User: How does a binder hold on to a mostly helical surface where aspartates and glutamates crowd around a small greasy patch? The target is a Streptomyces phosphopantetheine-binding protein, and the binder is a nanobody.

Target: MINASPVNHEPEQGVVMSQASAESSALERLLEVISDTLEMEVKDGSVSFLGLGGDSLAAIIVAETLREEGLIVEIGDIFSDMPLERVATALQAP

Starting nanobody: QVQLVESGGGLVQAGGSLKVSCAASGRDTEKLYMAWFRQAPGKEREFVSGISRNGFAIYADSVKGRFTISRDNTKNTVSLQMDSLKPEDTAVYYCAAVVGRLSRLLRAEKVDYWGQGTQVTVSS

In silico complex, binder last:
Amino acid sequence: MINASPVNHEPEQGVVMSQASAESSALERLLEVISDTLEMEVKDGSVSFLGLGGDSLAAIIVAETLREEGLIVEIGDIFSDMPLERVATALQAP
Amino acid sequence: QVQLVESGGGLVQAGGSLKVSCAASGRDTEKLYMAWFRQAPGKEREFVSGISRNGFAIYADSVKGRFTISRDNTKNTVSLQMDSLKPEDTAVYYCAAVVGRLSRLLRAEKVDYWGQGTQVTVSS
Repeated sequence: MINASPVNHEPEQGVVMSQASAESSALERLLEVISDTLEMEVKDGSVSFLGLGGDSLAAIIVAETLREEGLIVEIGDIFSDMPLERVATALQAP
Repeated sequence: QVQLVESGGGLVQAGGSLKVSCAASGRDTEKLYMAWFRQAPGKEREFVSGISRNGFAIYADSVKGRFTISRDNTKNTVSLQMDSLKPEDTAVYYCAAVVGRLSRLLRAEKVDYWGQGTQVTVSS
């Protein structure tokens, strides 16, 4: 009745999705933080922070939010015309 | 489950200084992002300054260099030291707190907890 078998739990798929999407997860995290900070929906990493109209205060907030979530990035990489997908490749674990 | 109580407001001459404080009580107050907003007569509440759980401070351009936010986690207080005060700083100052993320401090509608407000009046 409640004999849930280990076969019904798919930890391997969950782990594989996390590992396979590690770089995609970094971009998704960056876009989410930027979207939240600028109050807009940003789904496309080909745009830049400056292209979205972001200012220096917003860039500072994005950088600090990412740092608190375990990702280091230079404010100057965010506050630039660099495509966000490239900014995401520069995120570093501390 | 969080309560915020402001203190320290008052009347001060232009060019003077004033310190407002906010005491936080309740569960998990050390995890809060804290901010000061202000509301002048006839205007909307606006962000003044914020501070992360770890003490990282941010400021609106209009107060940068004149105001200093700090927090004391042993007393669960956040303070705003206001120097070089101007008549346009006259407002009700509100303590604000958010859960989750620093970016939510920028917008009044994202604030999870508000204090009652304390009046700061800067006379010419």

Expert: It has to cover exposed hydrocarbon while accommodating carboxylates that are costly to strip of water. The structures and the effect of each substitution here are computed, not measured. Numbering runs sequentially along each chain, not by an antibody scheme.

Initially, the binder's F56, I58, L102 and L106 cover the target's L57, I60 and I61. The binder's Y33, R101, S103, R107 and K110 face the surrounding acids. Each round modifies the template, meaning the best design so far.

User: Could R101K with S103R, both in CDR3, cost the binder some grip?

Expert: Yes, the predicted grip loosens sharply. Binder R101 forms salt bridges with target E32 and E69 and rests against T65, while binder S103 hydrogen-bonds to target D36 and touches T37. The variant has no reliable pose, so extra positive charge alone seems insufficient.

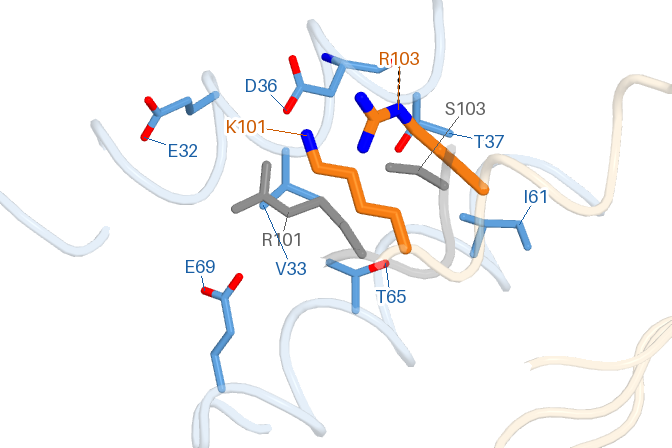
R101K and S103R near target E32, D36 and E69, with old side chains gray, new ones orange and target residues blue. Here and below, any dashes link polar atoms that lie close in one sampled model; the discussion ignores those that don't recur across predictions.

User: Does S103H alone improve binding?

Expert: No, it is a predicted regression. The serine's hydrogen bond to target D36 gives way to an uncertain pose. An imidazole may be too bulky for a spot that suits a small hydroxyl.

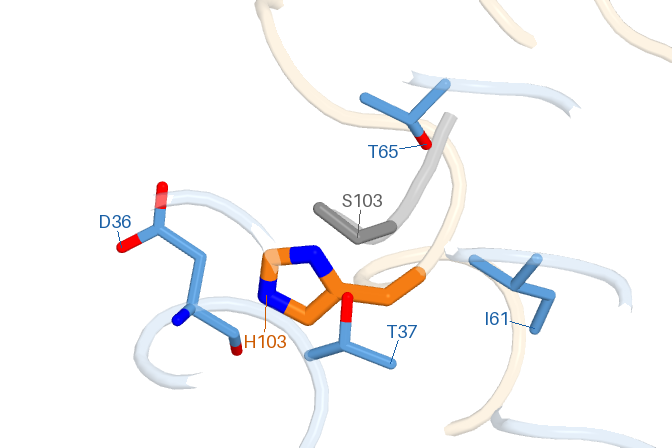
S103H beside target D36 and T37.

User: Characterise the effect of F56L in CDR2 with R101Y.

Expert: Strongly unfavourable: predicted binding suffers. Binder F56 lies against target I60 and E64, and leucine offers less surface. Tyrosine cannot reproduce R101's salt bridges. With no dependable pose, either substitution could be responsible.

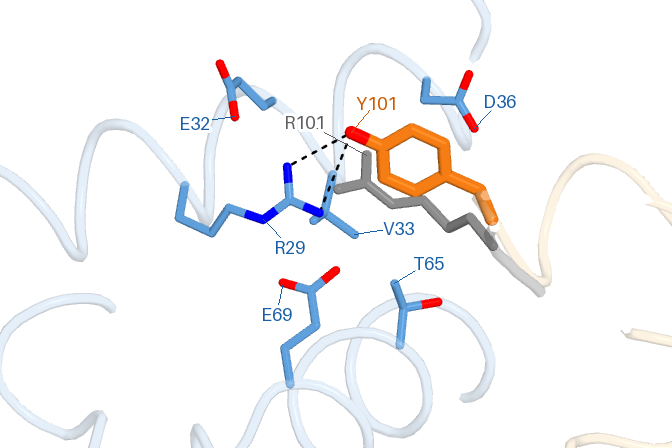
R101Y near target E32, T65 and E69.

User: Is S52T in CDR2 with L106V in CDR3 an upgrade?

Expert: Yes, a predicted upgrade, and it becomes the template. Binder position 52 only grazes target E64 and E68 either way. V106 keeps leucine's contact with target I61 but leaves L57, and binder R101 loses target E32, T65 and E69. These contacts don't explain the gain, and neither substitution can take sole credit.

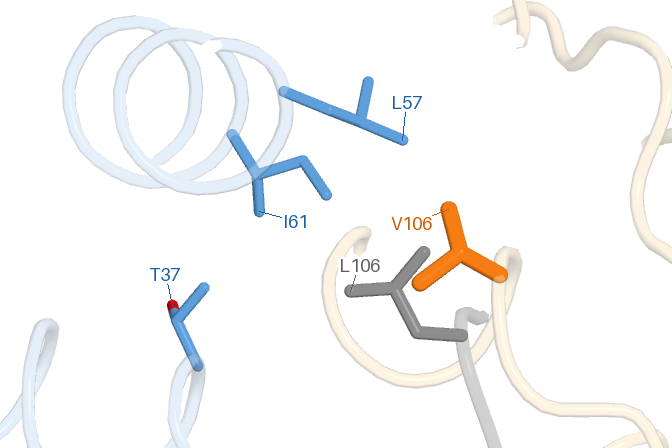
L106V beside target L57 and I61.

User: Is R107N, in CDR3, worth synthesizing for tighter binding?

Expert: No, it is expected to bind far worse. Binder R107 forms a salt bridge with target E39 and hydrogen-bonds to the T37 backbone. Asparagine merely touches E39, and binder L102 loses target I61. Arginine's charge and reach probably matter here.

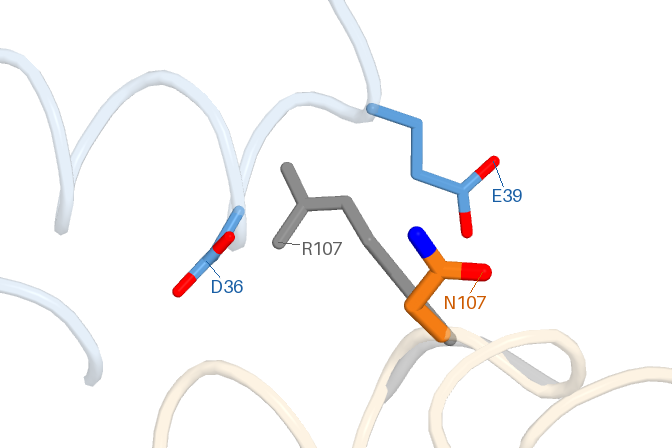
R107N near target D36 and E39, with the old binder laid onto the new pose.

User: Could R107H boost affinity?

Expert: No, it likely reduces predicted binding. Histidine hydrogen-bonds to target E39 and the backbone of D36 and T37, but the salt bridge is gone. Those bonds may explain why this mostly neutral residue fares better than asparagine without matching arginine.

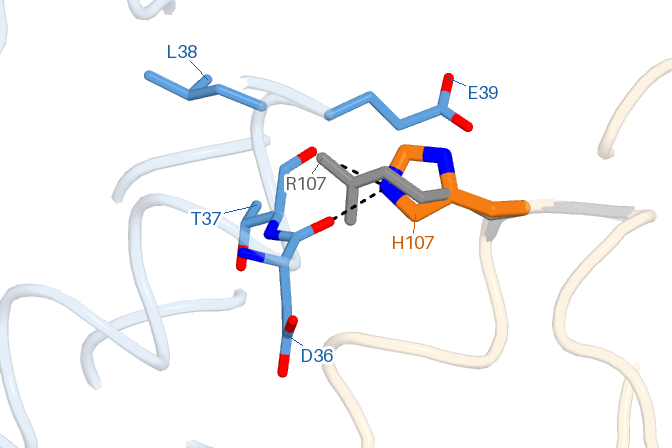
R107H near target D36, T37 and E39, with the old binder laid onto the new pose.

User: Could V106L with E109H, also in CDR3, cost some grip?

Expert: Yes, the modelled grip loosens. H109 replaces a like-charge approach to target E39 with a hydrogen bond, which looks helpful. However, binder position 106 shifts from target I61 to L57, and binder I58 loses L57. The altered packing may outweigh the relief.

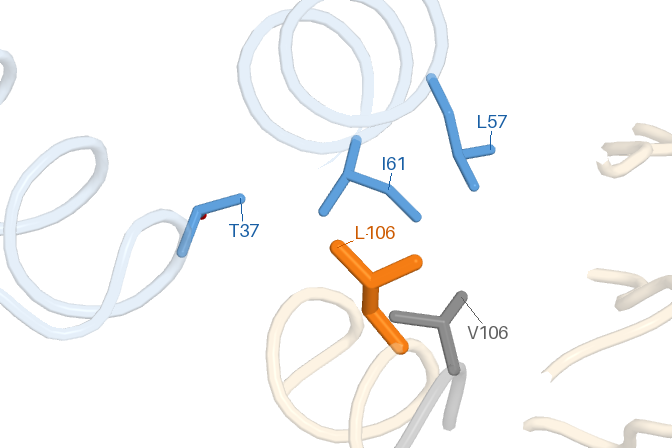
V106L near target L57 and I61.

User: Does A57P, in CDR2, represent an improvement?

Expert: No, predicted binding is neither better nor worse, so the template stays. Neither alanine nor proline steadily contacts the target. Binder V106 gains target L57, while binder F56 and I58 lose target I60 and L57 respectively, changes that perhaps offset each other.

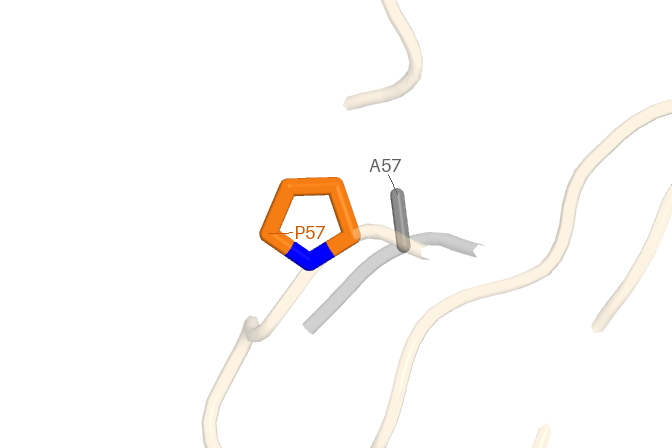
A57P, with no target residue close enough to draw.

User: Characterise F56V with V106L.

Expert: Unfavourable: computed binding suffers. Binder V56 still touches target E64 but no longer reaches I60, while binder L106 adds target L57 to its I61 contact. That addition apparently cannot compensate for the missing ring.

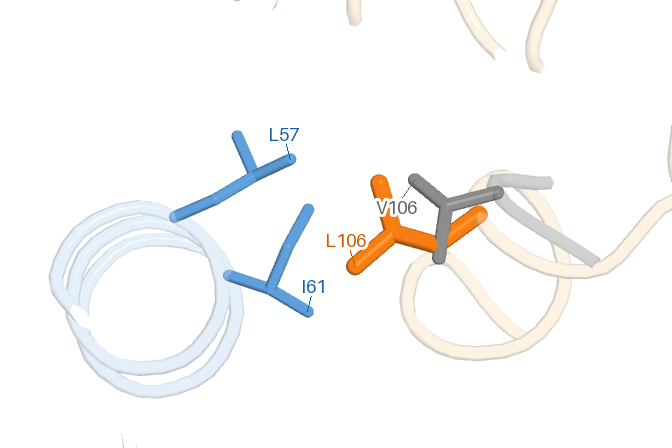
V106L beside target L57 and I61.

User: Is F56V with R107H an upgrade?

Expert: No, a large predicted downgrade. Valine loses target I60, histidine trades the salt bridge with target E39 for hydrogen bonds, and binder L102 leaves target I61. This is worse than R107H alone, suggesting that the losses accumulate.

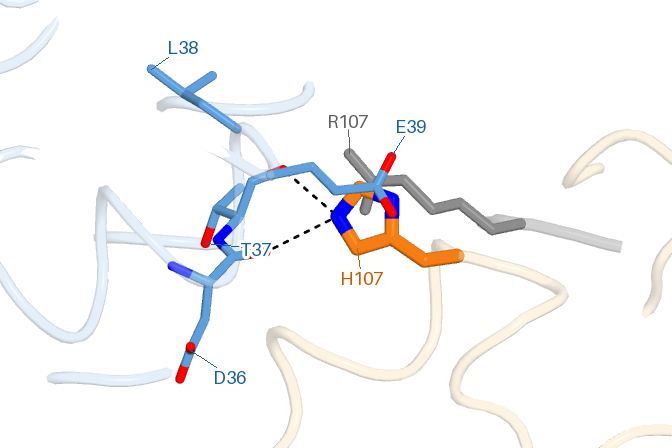
R107H beside target D36, T37 and E39.

User: Is R53P, in CDR2, worth synthesizing?

Expert: Yes, likely so: predicted binding improves, and this becomes the template. The arginine only brushes target E68, and proline makes no steady contact. Proline might stiffen the loop in a useful shape, though the contacts themselves offer no explanation.

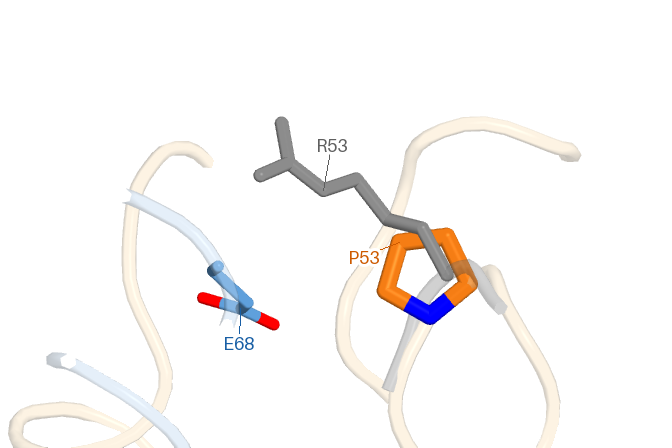
R53P near target E68.

User: Could F56V by itself boost affinity?

Expert: No, binding is expected to fall. Valine again keeps target E64 and loses I60. With the substitution isolated, phenylalanine's reach across the hydrophobic patch looks like the missing ingredient.

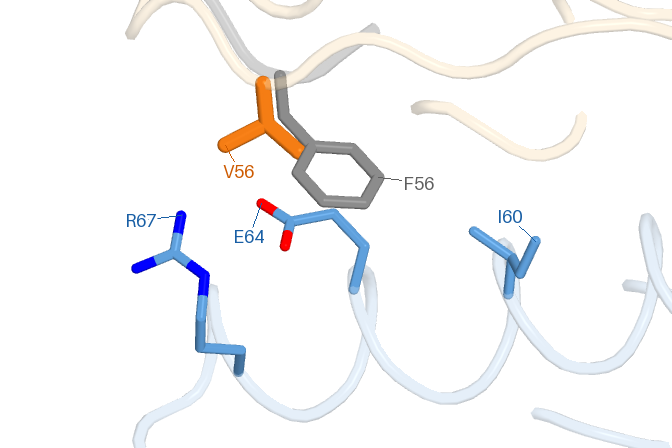
F56V near target I60, E64 and R67.

User: Could R101F with L102K cost some grip?

Expert: Yes, the predicted grip loosens greatly. In this template, binder R101 pairs with target D36, and binder L102 nestles against target I61 and E64. The variant, whose pose is unresolved, plausibly mismatches both spots, offering a ring to an acid and a charge to a greasy surface.

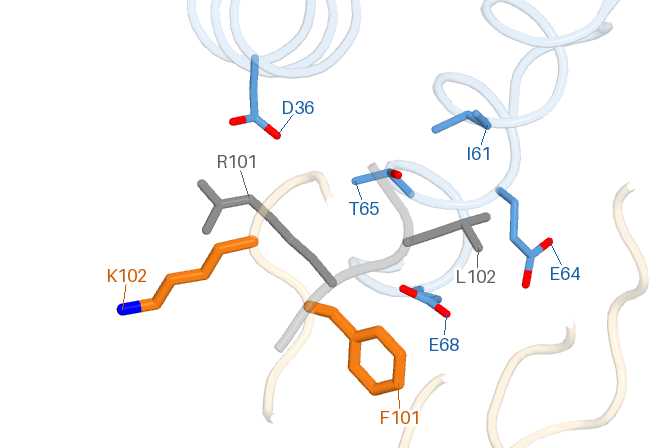
R101F and L102K near target D36, I61 and E64, with the variant laid onto the earlier design's pose.

User: Does L102F with S103F improve binding?

Expert: No, it is a major predicted regression. Leucine's fit against target I61 and E64 and serine's bond to target D36 give way to an unreliable pose. Adjacent rings may crowd the interface, and phenylalanine has no hydroxyl to offer.

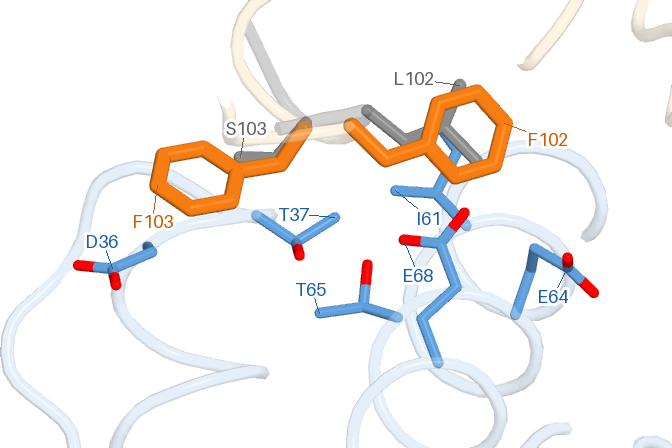
L102F and S103F near target D36, T37, I61 and E64.

User: Characterise T52R with L102S.

Expert: Very unfavourable: predicted binding suffers badly. Binder T52 only skims target E64 and E68, whereas binder L102 covers target I61. No trustworthy pose emerges. Serine may leave that patch exposed, arginine may not fit, or both.

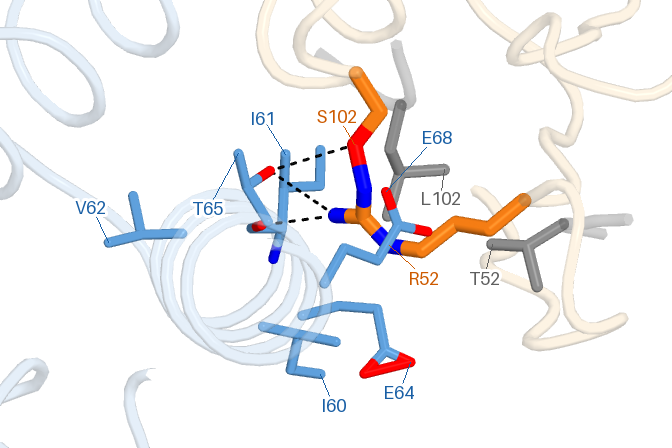
T52R and L102S near target I61, E64 and E68.

User: Is Y33K in CDR1 with T52S an upgrade?

Expert: Yes, a predicted upgrade, and the new template. Lysine replaces tyrosine's hydrogen bond and packing at target E68 with a salt bridge. The restored S52 only grazes E68, and binder R101 regains target E32, T65 and E69. Better charge pairing is a plausible cause, although the substitutions are not separated.

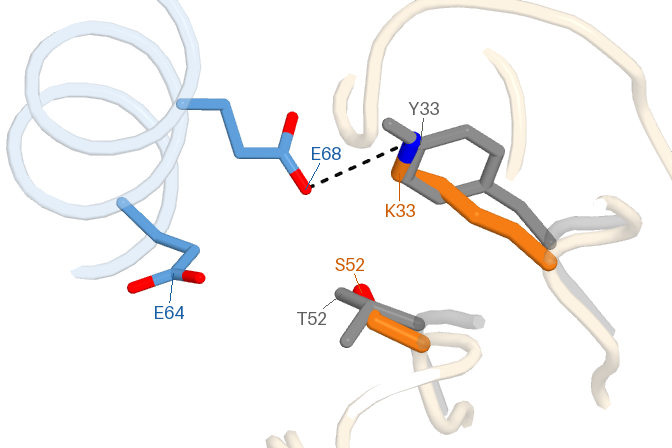
Y33K and T52S near target E64 and E68.

User: Is N54K in CDR2 with R101H worth synthesizing?

Expert: No, it is predicted to bind much worse. Binder N54 hardly meets target E64, but binder R101 now bridges target E32, D36 and E69. Histidine probably lacks the charge and length for that job, though without a credible pose the lysine cannot be cleared.

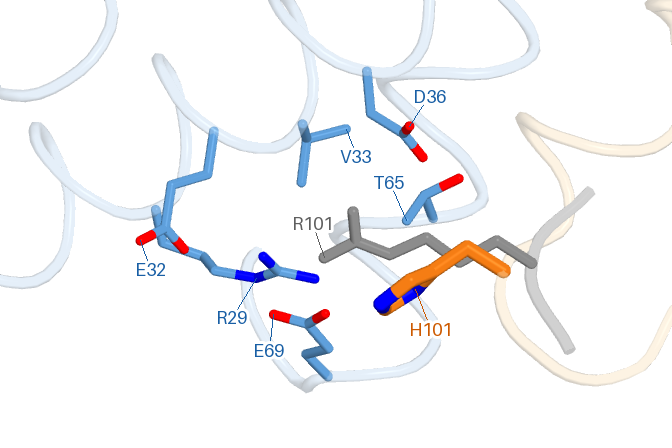
R101H near target E32, D36 and E69.

User: Could K33I boost affinity?

Expert: No, predicted binding drops steeply. The salt bridge to target E68 disappears and the pose becomes uncertain. Lysine and tyrosine both offer that carboxylate a polar partner, which isoleucine cannot, and this probably explains the loss.

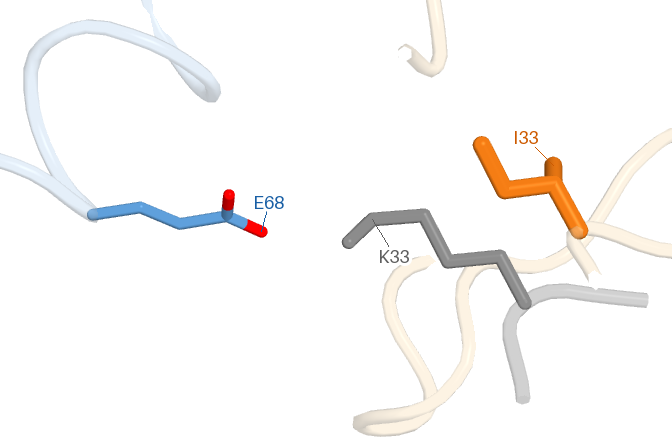
K33I near target E68.

User: Could S52M with S103E cost some grip?

Expert: Yes, the modelled grip loosens severely. Methionine gains contact with target E64 and E68, but glutamate replaces serine's hydrogen bond to target D36 with a like-charge encounter. Binder I58 also loses target I61, and binder R101 loses target E32 and T65. Repulsion is a likely contributor, though methionine may share the blame.

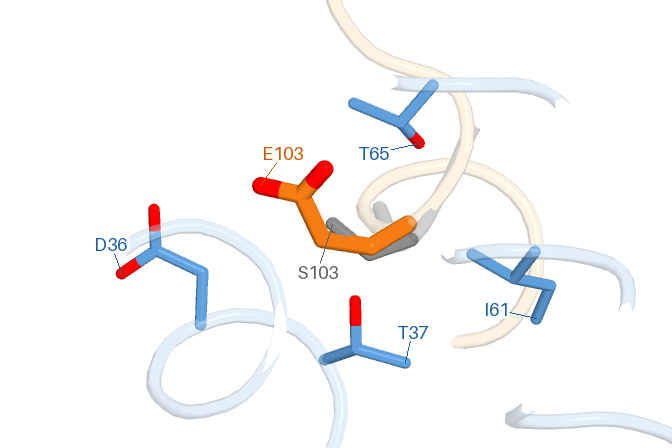
S103E beside target D36 and T37.

User: Which design comes out best overall?

Expert: The template carrying Y33K, R53P and L106V, with position 52 back to serine. It is predicted to bind far better than the starting nanobody, and its modelled interface is confident.

Final nanobody: QVQLVESGGGLVQAGGSLKVSCAASGRDTEKLKMAWFRQAPGKEREFVSGISPNGFAIYADSVKGRFTISRDNTKNTVSLQMDSLKPEDTAVYYCAAVVGRLSRLVRAEKVDYWGQGTQVTVSS

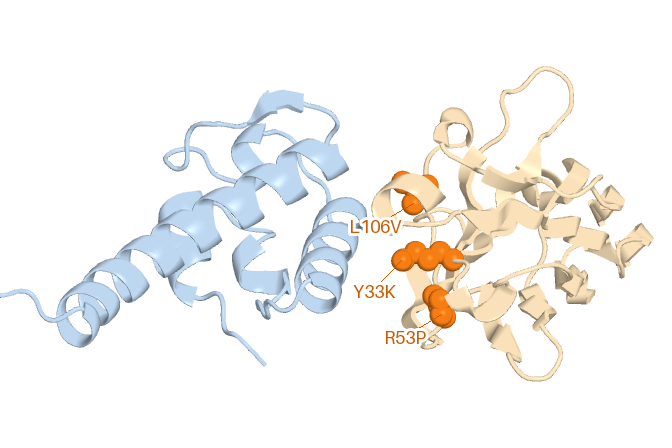
The final complex, with the target pale blue, the binder pale orange and side chains differing from the start as orange spheres.

User: What does this target want from a binder?

Expert: The predictions favor a hydrophobic centre ringed by well-placed positive charges. Binder F56, I58, L102 and V106 cover target L57, I60 and I61, with the large ring at 56 preferred to valine. Around them, binder K33 meets target E68, binder R107 meets target E39, and binder R101 sits among target E32, D36 and E69. Binder position 103 appears to need a small hydrogen-bond donor for target D36, and proline is favored at binder position 53 despite making no steady contact.

The predictions argue against neutralising 107, making 33 nonpolar, or putting bulk or negative charge at 103. Every variant replacing R101 or L102 also fares badly, though always alongside another substitution. Positive charge seems useful where it reaches a carboxylate without disturbing the packing, so acidity alone is no reason to add more.